Interviewer: The target is a MoaD/ThiS family protein from a Deltaproteobacteria bacterium: MKSSESLGWSEGVGRPPMGVTKEEMLQVEVRLYATLRKYGPPGGEPSLVTLPSGATVALALETLKIPEDVAKVILVNGRHASPSDTLHQGDRLVLFPPVEGG

The starting binder is a nanobody, numbered sequentially along its chain: QVQLVESGGGVVQAGGSLRLSCAASGSDFEKLNMAWYRQAPGNVRRLVAAIGSFRGVTNYEDSVRGRFTISRDNAENTVSLQMNSLKPEDTAIYYCNVLPTYSGKPPSYDSWGQGTQVTVSS

Here is the predicted structure of the unmutated complex.
Amino acid sequence: MKSSESLGWSEGVGRPPMGVTKEEMLQVEVRLYATLRKYGPPGGEPSLVTLPSGATVALALETLKIPEDVAKVILVNGRHASPSDTLHQGDRLVLFPPVEGG
Amino acid sequence: QVQLVESGGGVVQAGGSLRLSCAASGSDFEKLNMAWYRQAPGNVRRLVAAIGSFRGVTNYEDSVRGRFTISRDNAENTVSLQMNSLKPEDTAIYYCNVLPTYSGKPPSYDSWGQGTQVTVSS
């Protein structure tokens, strides 16, 4: 049986989010490193990205406006991932540029 | 502030088709991720389909995948929802709005339009 902690959000009394239910949206923690930090918050802190259920890494990249041709390593929960991989509630998405000349 | 006006709803028999349209006012429409939502009587408003602003990546609720197609026209500041193979379960008021997919402080898009009624009779 899943605990209420696995649903993690929209538990506020009397104030629903913009038509969102827990079953239809998910949150992903995104960490951007080095030159990719320009696609994230100005302070460079990790951020929570809200996505619809069934979202792929590609939709997350779309939301962050990261171009497809920018070289990047994609990790989901510490494992290599591709743009076609599906994201789940609470996933950690990490992006950094590859070491190309070295 | 973005103003949103939905249109194109109506009454249709099961198996039929409708095309919904959403007109948005504002100079930054092309930078917003957009979505269609629906609300059946007695239920909460739920996400149906979404479309990104950058490359147009789409996402669909499972129950409509393969039947509905979301699209956008940045020149006309519109988002459309082509609905095919309609079922009575698709009966709802349909709304468009911004999809809150981003990090940091959300934009102030806390108002909804009146929506457009879709009624599918069996």
């Amino acid at each position: 049986m899943k605990s209420s902690e696995s649903l993690g959000w929209s538990e506020g009394v009397g104030r629903p989010p913009m038509g969102v239910t827990k079953e239809e949206m998910l949150q992903v923690e995104v960490r951007l490193y080095a030159t990719l930090r320009k696609y994230g918050p100005p302070g460079g802190e990790p951020s929570l990205v809200t996505l619809p259920s069934g979202a792929t890494v590609a939709l997350a990249l779309e939301t962050l406006k990261i171009p497809e041709d920018v070289a990047k390593v994609i990790l989901v929960n510490g494992r290599h991932a591709s743009p076609s991989d599906t994201l789940h509630q609470g996933d950690r998405l990490v992006l950094f540029p590859p070491v190309e000349g070295g | 502030q973005v103003q949103l006006v939905e249109s194109g709803g109506g009454v249709v028999q099961a198996g039929g088709s409708l095309r919904l349209s959403c007109a948005a006012s504002g100079s930054d429409f092309e930078k917003l991720n957009m979505a269609w939502y629906r609300q059946a009587p007695g239920n909460v408003r739920r996400l149906v389909a979404a479309i990104g602003s950058f490359r147009g990546v789409t996402n669909y609720e499972d129950s409509v995948r393969g039947r509905f197609t979301i699209s956008r026209d940045n020149a006309e500041n519109t988002v459309s929802l082509q609905m095919n193979s309609l079922k009575p379960e698709d009966t709802a008021i349909y709304y468009c709005n911004v999809l809150p997919t981003y990090s940091g402080k959300p934009p102030s898009y806390d108002s909804w339009g009146q929506g457009t009624q879709v009624t599918v009779s069996s």

How does it sit?

Designer: Its CDR2 loop makes backbone hydrogen bonds to target Glu62, while framework Arg46 pairs with target Glu24. All structures and outcomes here are computed, so experiments might show otherwise.

Interviewer: Is a binder with isoleucine in place of Phe54 and valine in place of Thr101 likely to gain or lose affinity?

Designer: Likely neither; predicted affinity holds. Phe54 lies against target Glu62, Lys65, Ile66 and Pro67, whereas isoleucine keeps only Glu62. The pose shifts, position 101 trades target Leu51 for Thr63, and new contacts elsewhere may compensate. The start remains our reference, the design each variant builds on.

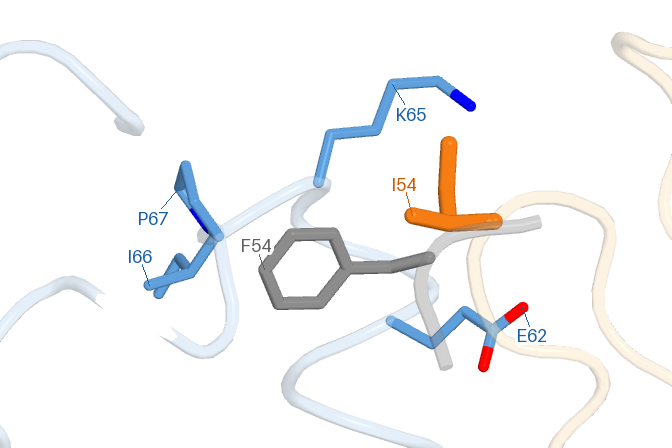
Isoleucine in place of Phe54 near target Glu62 and Pro67, with the old side chain gray, the new orange and the target blue. These views use one predicted model apiece and draw its polar contacts as dashes; the description keeps to bonds found in a majority of the models.

Interviewer: Do lysine in place of Phe54, histidine in place of Val57 and valine in place of Thr101 favour binding?

Designer: They are predicted to disfavour it, and no reliable pose emerges. Lysine may be unwelcome beside target Lys65, and histidine may fit poorly where Val57 meets target Leu59 and Glu62.

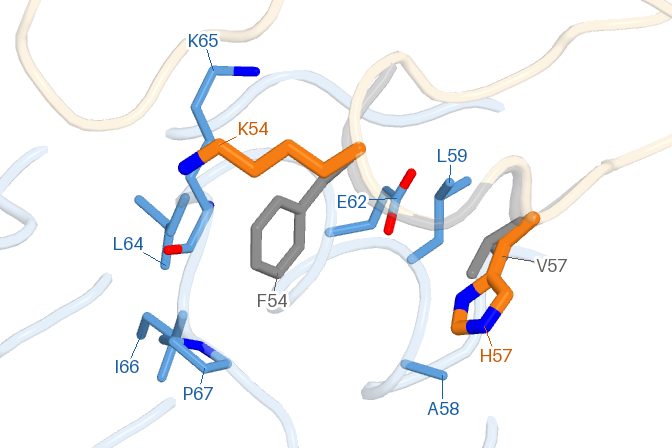
Histidine in place of Val57 and lysine in place of Phe54, overlaid on the earlier pose near target Leu59 and Lys65.

Interviewer: Does lysine in place of Val57, with serine in place of Asn59, enhance affinity?

Designer: No, predicted affinity is diminished, with no dependable pose. Both original residues touch target Leu59, so a charged side chain and a shorter one may cover that hydrophobic surface less well.

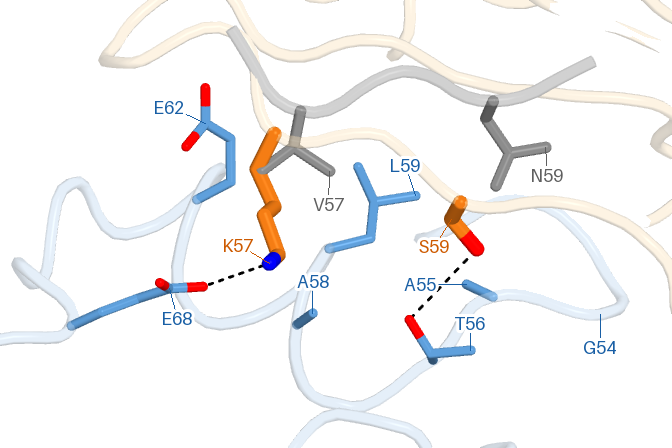
Serine in place of Asn59 and lysine in place of Val57, near target Leu59 and Glu62.

Interviewer: Should glutamate in place of Arg55, with isoleucine in place of Thr101, be avoided?

Designer: Yes, modelled binding drops. Arg55 forms a salt bridge with target Glu68, which glutamate could repel. The pose is uncertain, though, and the isoleucine may contribute.

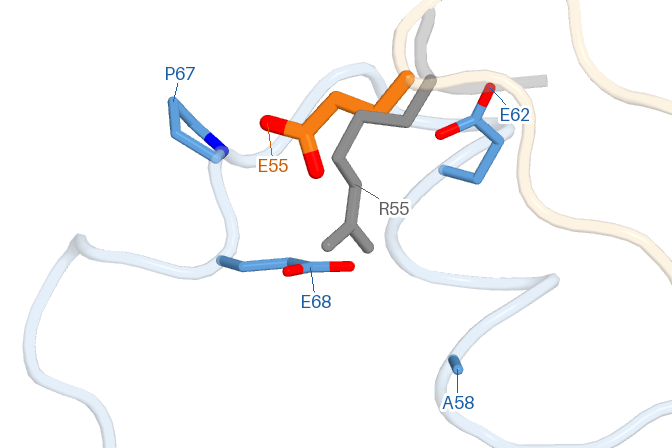
Glutamate in place of Arg55, near target Glu62 and Glu68.

Interviewer: Do asparagine in place of Arg55 and leucine in place of Asn59 reduce affinity?

Designer: Yes, they are expected to reduce it. No clear pose emerges, but asparagine lacks the charge to pair with target Glu68, and leucine's side chain cannot copy Asn59's hydrogen bond to the backbone of target Ser53.

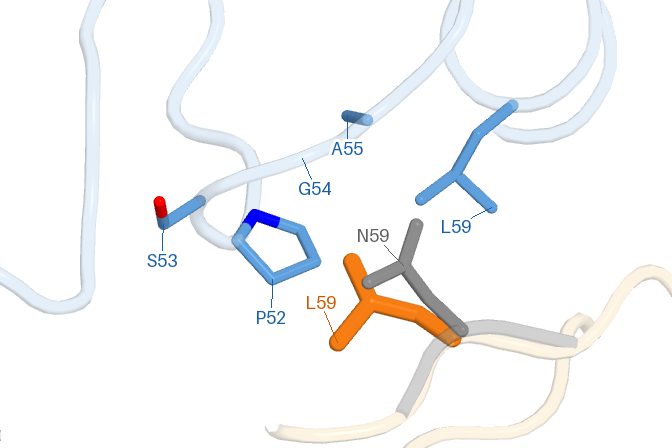
Leucine in place of Asn59, overlaid on the earlier pose near target Pro52 and Ser53.

Interviewer: Take glutamate in place of Lys31, tryptophan in place of Phe54 and glycine in place of Val57. Gain or loss?

Designer: A predicted loss, with the placement unresolved. Glycine has no side chain to rest on target Leu59, and the other swaps alter residues touching target Lys65. Their effects cannot be separated.

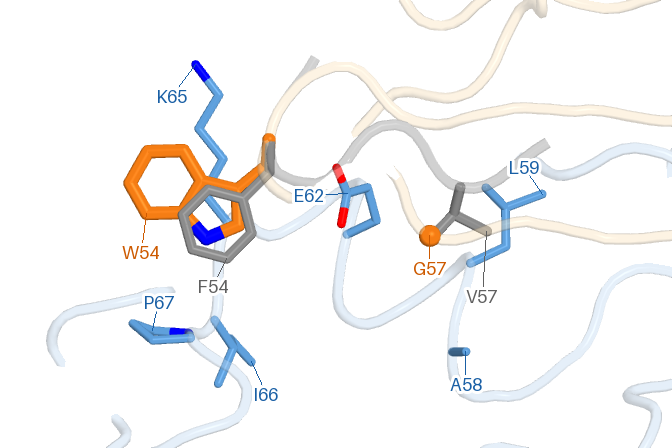
Tryptophan in place of Phe54 and glycine in place of Val57, near target Leu59 and Lys65.

Interviewer: Do glycines in place of Pro107 and Tyr109 favour binding or disfavour it?

Designer: They favour it in the prediction, and this becomes the reference. Position 107 has no lasting contact either way, and 109 goes from grazing target Met18 to grazing Pro17. Binder Val57 gains a backbone hydrogen bond to target Glu62. A more flexible CDR3 might help, but the local contacts explain little.

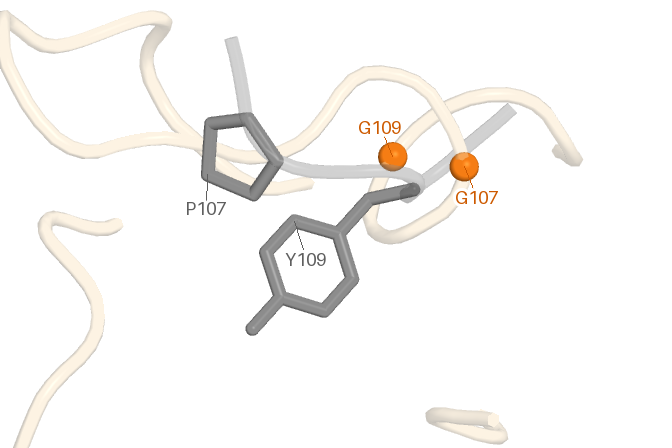
Glycines in place of Tyr109 and Pro107, with no target residue close enough to draw.

Interviewer: Does aspartate in place of Gly56, with tyrosine in place of Val57, enhance affinity over that reference?

Designer: No, computed affinity is greatly diminished, with no trustworthy pose. Both positions bond to target Glu62 through their backbones. Aspartate could repel it, and tyrosine could crowd the turn.

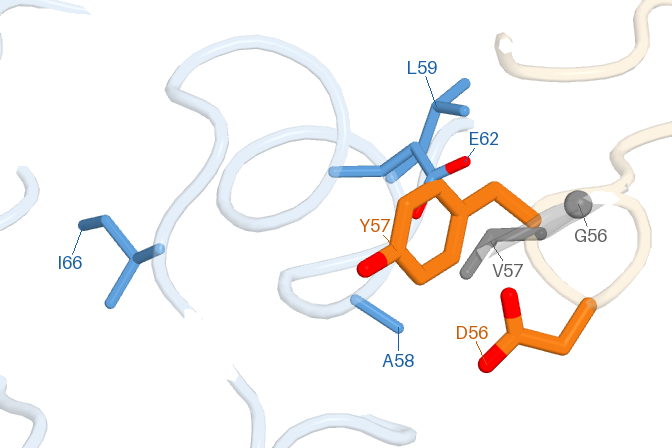
Tyrosine in place of Val57 and aspartate in place of Gly56, overlaid on the earlier pose near target Ala58 and Glu62.

Interviewer: Should we avoid combining tryptophan in place of Phe54, aspartate in place of Asn59 and valine in place of Tyr102?

Designer: Yes, predicted binding drops sharply, and the pose is unsettled. Aspartate may bury a charge against target Ala55 and Leu59, while valine may fall short of target Leu64, which Tyr102 touches.

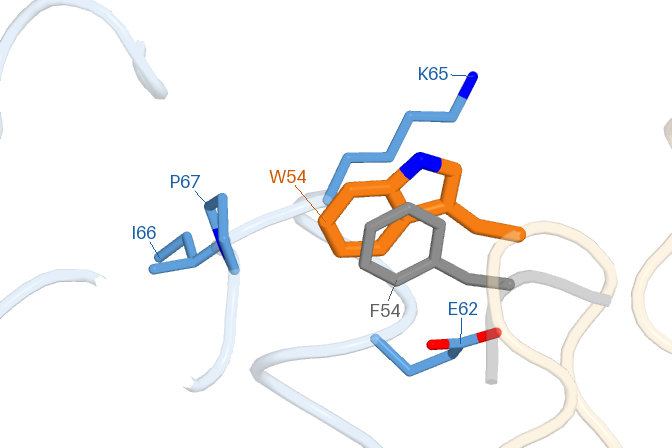
Tryptophan in place of Phe54, near target Lys65 and Pro67.

Interviewer: Do proline in place of Phe54 and isoleucine in place of Val57 reduce affinity?

Designer: Yes, greatly in the prediction, leaving no credible pose. Proline restricts the backbone and lacks an amide hydrogen, so it may disrupt the loop's bonding to target Glu62.

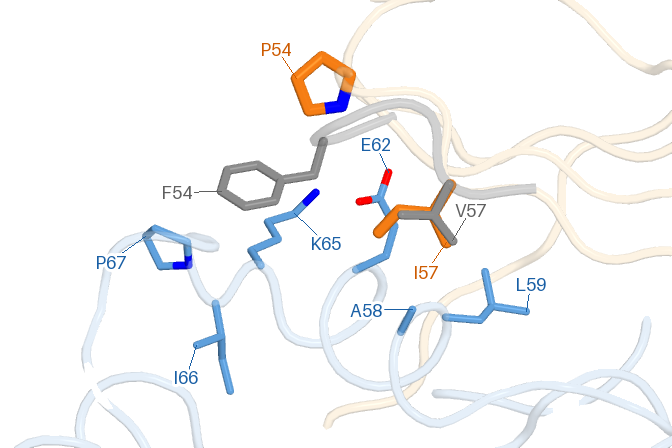
Isoleucine in place of Val57 and proline in place of Phe54, overlaid on the earlier pose near target Glu62.

Interviewer: Is glutamine in place of Phe54, with lysine in place of Arg55, likely to gain or lose affinity?

Designer: It is predicted to lose a great deal. Without a firm pose, I can only infer that glutamine poorly replaces the ring against target Ile66 and Pro67. Keeping a positive charge at 55 is not enough.

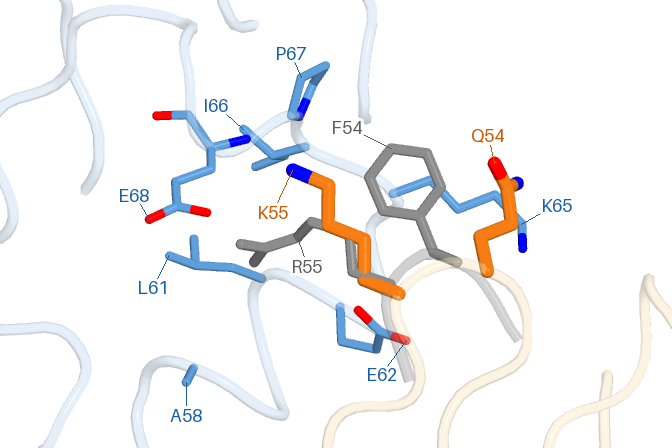
Glutamine in place of Phe54 and lysine in place of Arg55, overlaid on the earlier pose near target Pro67 and Glu68.

Interviewer: Do aspartate in place of Glu30 and phenylalanines in place of Leu99 and Tyr102 favour binding?

Designer: They are predicted to favour it strongly, and all carry forward into the reference. Leu99 touches target Pro52; phenylalanine also reaches Leu51 and Leu59. Position 102 moves from target Leu64 to Val49, while 30 makes no stable contact. Fuller hydrophobic packing is a plausible cause, though no swap is isolated. As the pose shifts, binder Arg45 gains a salt bridge to target Glu24, and Arg55 loses its bridge to target Glu68.

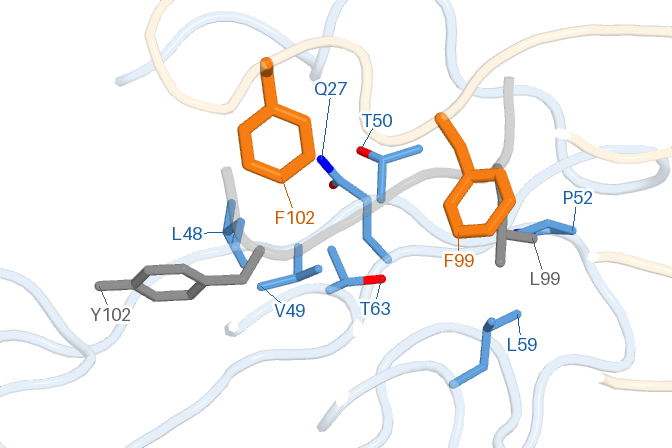
Phenylalanines in place of Tyr102 and Leu99 near target Val49, Pro52 and Leu59, with the old binder overlaid on the new pose.

Interviewer: Does proline in place of Ser103, with serine in place of Asp110, enhance affinity?

Designer: Yes, modelled affinity is enhanced, making this the reference. Position 103 has no persistent contact, and 110 goes from brushing target Met18 and Gly19 to brushing Val20 and Met25. The benefit may be indirect: the pose shifts, binder Tyr37 bonds to the backbone of target Glu24, and Phe99 reaches target Met25.

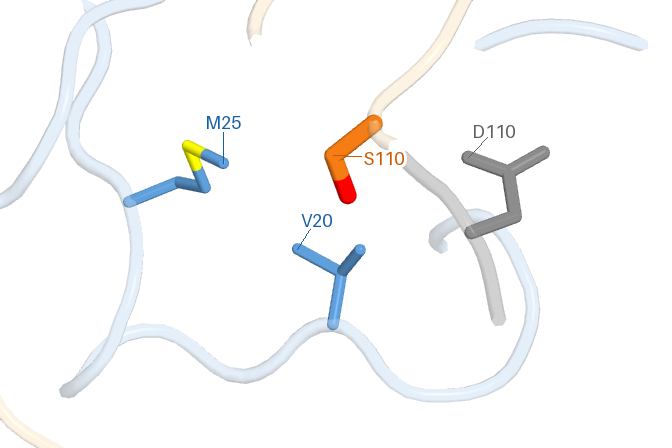
Serine in place of Asp110 near target Val20 and Met25, with the old binder overlaid on the new pose.

Interviewer: Should glycines in place of Arg55 and Phe99 be avoided?

Designer: Yes, expected binding falls steeply, with no convincing pose. Arg55 rests on target Pro67, and Phe99 on target Met25, Pro52 and Leu59. Glycines presumably leave those surfaces uncovered.

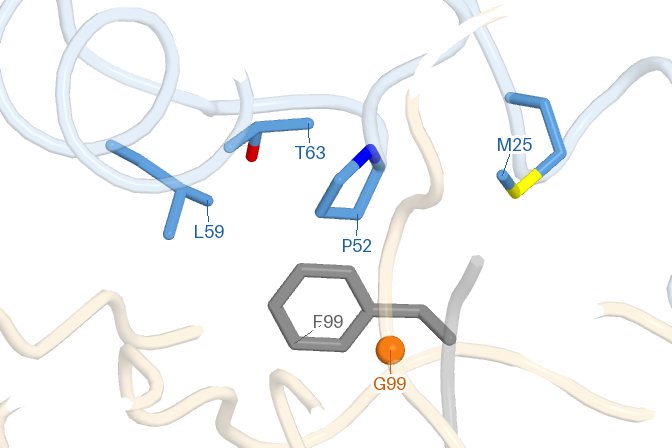
Glycine in place of Phe99, near target Met25, Pro52 and Leu59.

Interviewer: Do isoleucine in place of Ala50 and tryptophan in place of Phe54 reduce affinity?

Designer: Yes, the predicted reduction is large. Isoleucine adds target Pro52 and tryptophan adds target Ile66, but the pose shifts. Binder Arg45 loses its salt bridge, and Asn59 loses its packing on target Ala55 and its bond to the backbone of target Thr56. The extra bulk may displace more useful contacts.

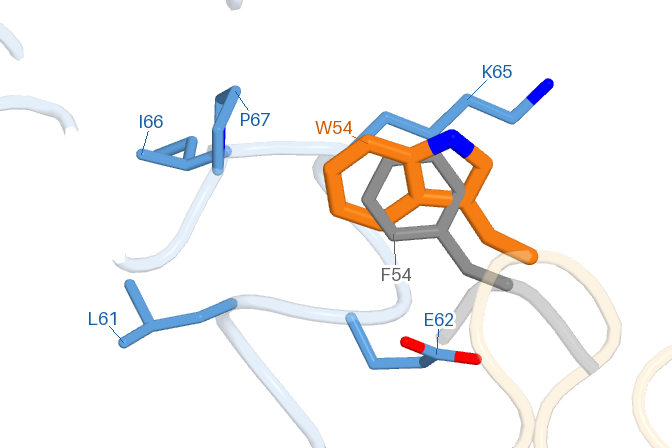
Tryptophan in place of Phe54, near target Glu62, Ile66 and Pro67.

Interviewer: Are histidines in place of Phe54 and Asn59 likely to bring a gain or a loss?

Designer: A large predicted loss. His54 keeps the backbone bond to target Glu62 but packs only against target Lys65. His59 still bonds to target Gly54 but gives up Ala55, Thr56 and Leu59. Both seem to fit less closely.

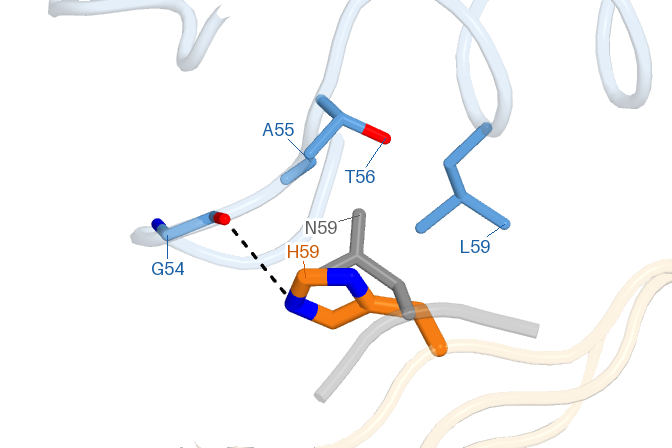
Histidine in place of Asn59, near target Gly54, Thr56 and Leu59.

Interviewer: Which design comes out best?

Designer: The one carrying Asp30, Phe99, Phe102, Pro103, Gly107, Gly109 and Ser110, with a confidently modelled interface and far better predicted binding than the start: QVQLVESGGGVVQAGGSLRLSCAASGSDFDKLNMAWYRQAPGNVRRLVAAIGSFRGVTNYEDSVRGRFTISRDNAENTVSLQMNSLKPEDTAIYYCNVFPTFPGKPGSGSSWGQGTQVTVSS

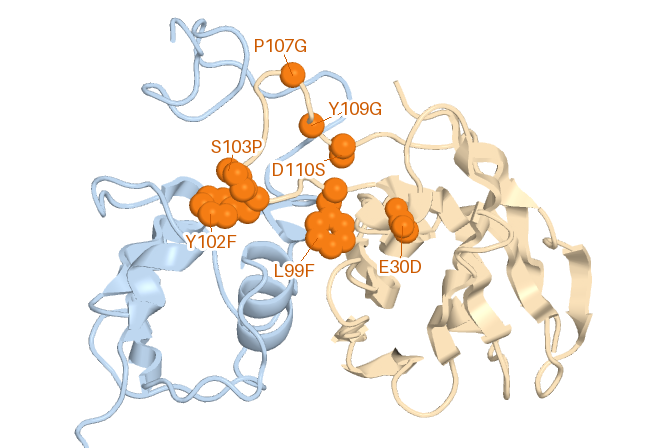
The final complex, with the target pale blue, the binder pale orange and the changed side chains as orange spheres.

Interviewer: What does this target want from a binder?

Designer: The predictions favour a CDR2 backbone, from 54 to 57, that hydrogen-bonds to target Glu62. They favour keeping phenylalanine at 54, though isoleucine holds level in one combination, along with arginine at 55, glycine at 56, compact valine at 57, and asparagine at 59 to bond with target Gly54 and Thr56.

In CDR3, they favour hydrophobic rings: Phe99 against target Met25, Pro52 and Leu59, and Phe102 against target Val49 and Leu64. Framework Tyr37 and Arg45 give target Glu24 a hydrogen bond and an opposite charge.

They disfavour combinations that add bulk or new charges to CDR2, put proline or polar residues at 54, or strip side chains from 55 and 99. Because the swaps come in groups, each single-position preference remains an inference.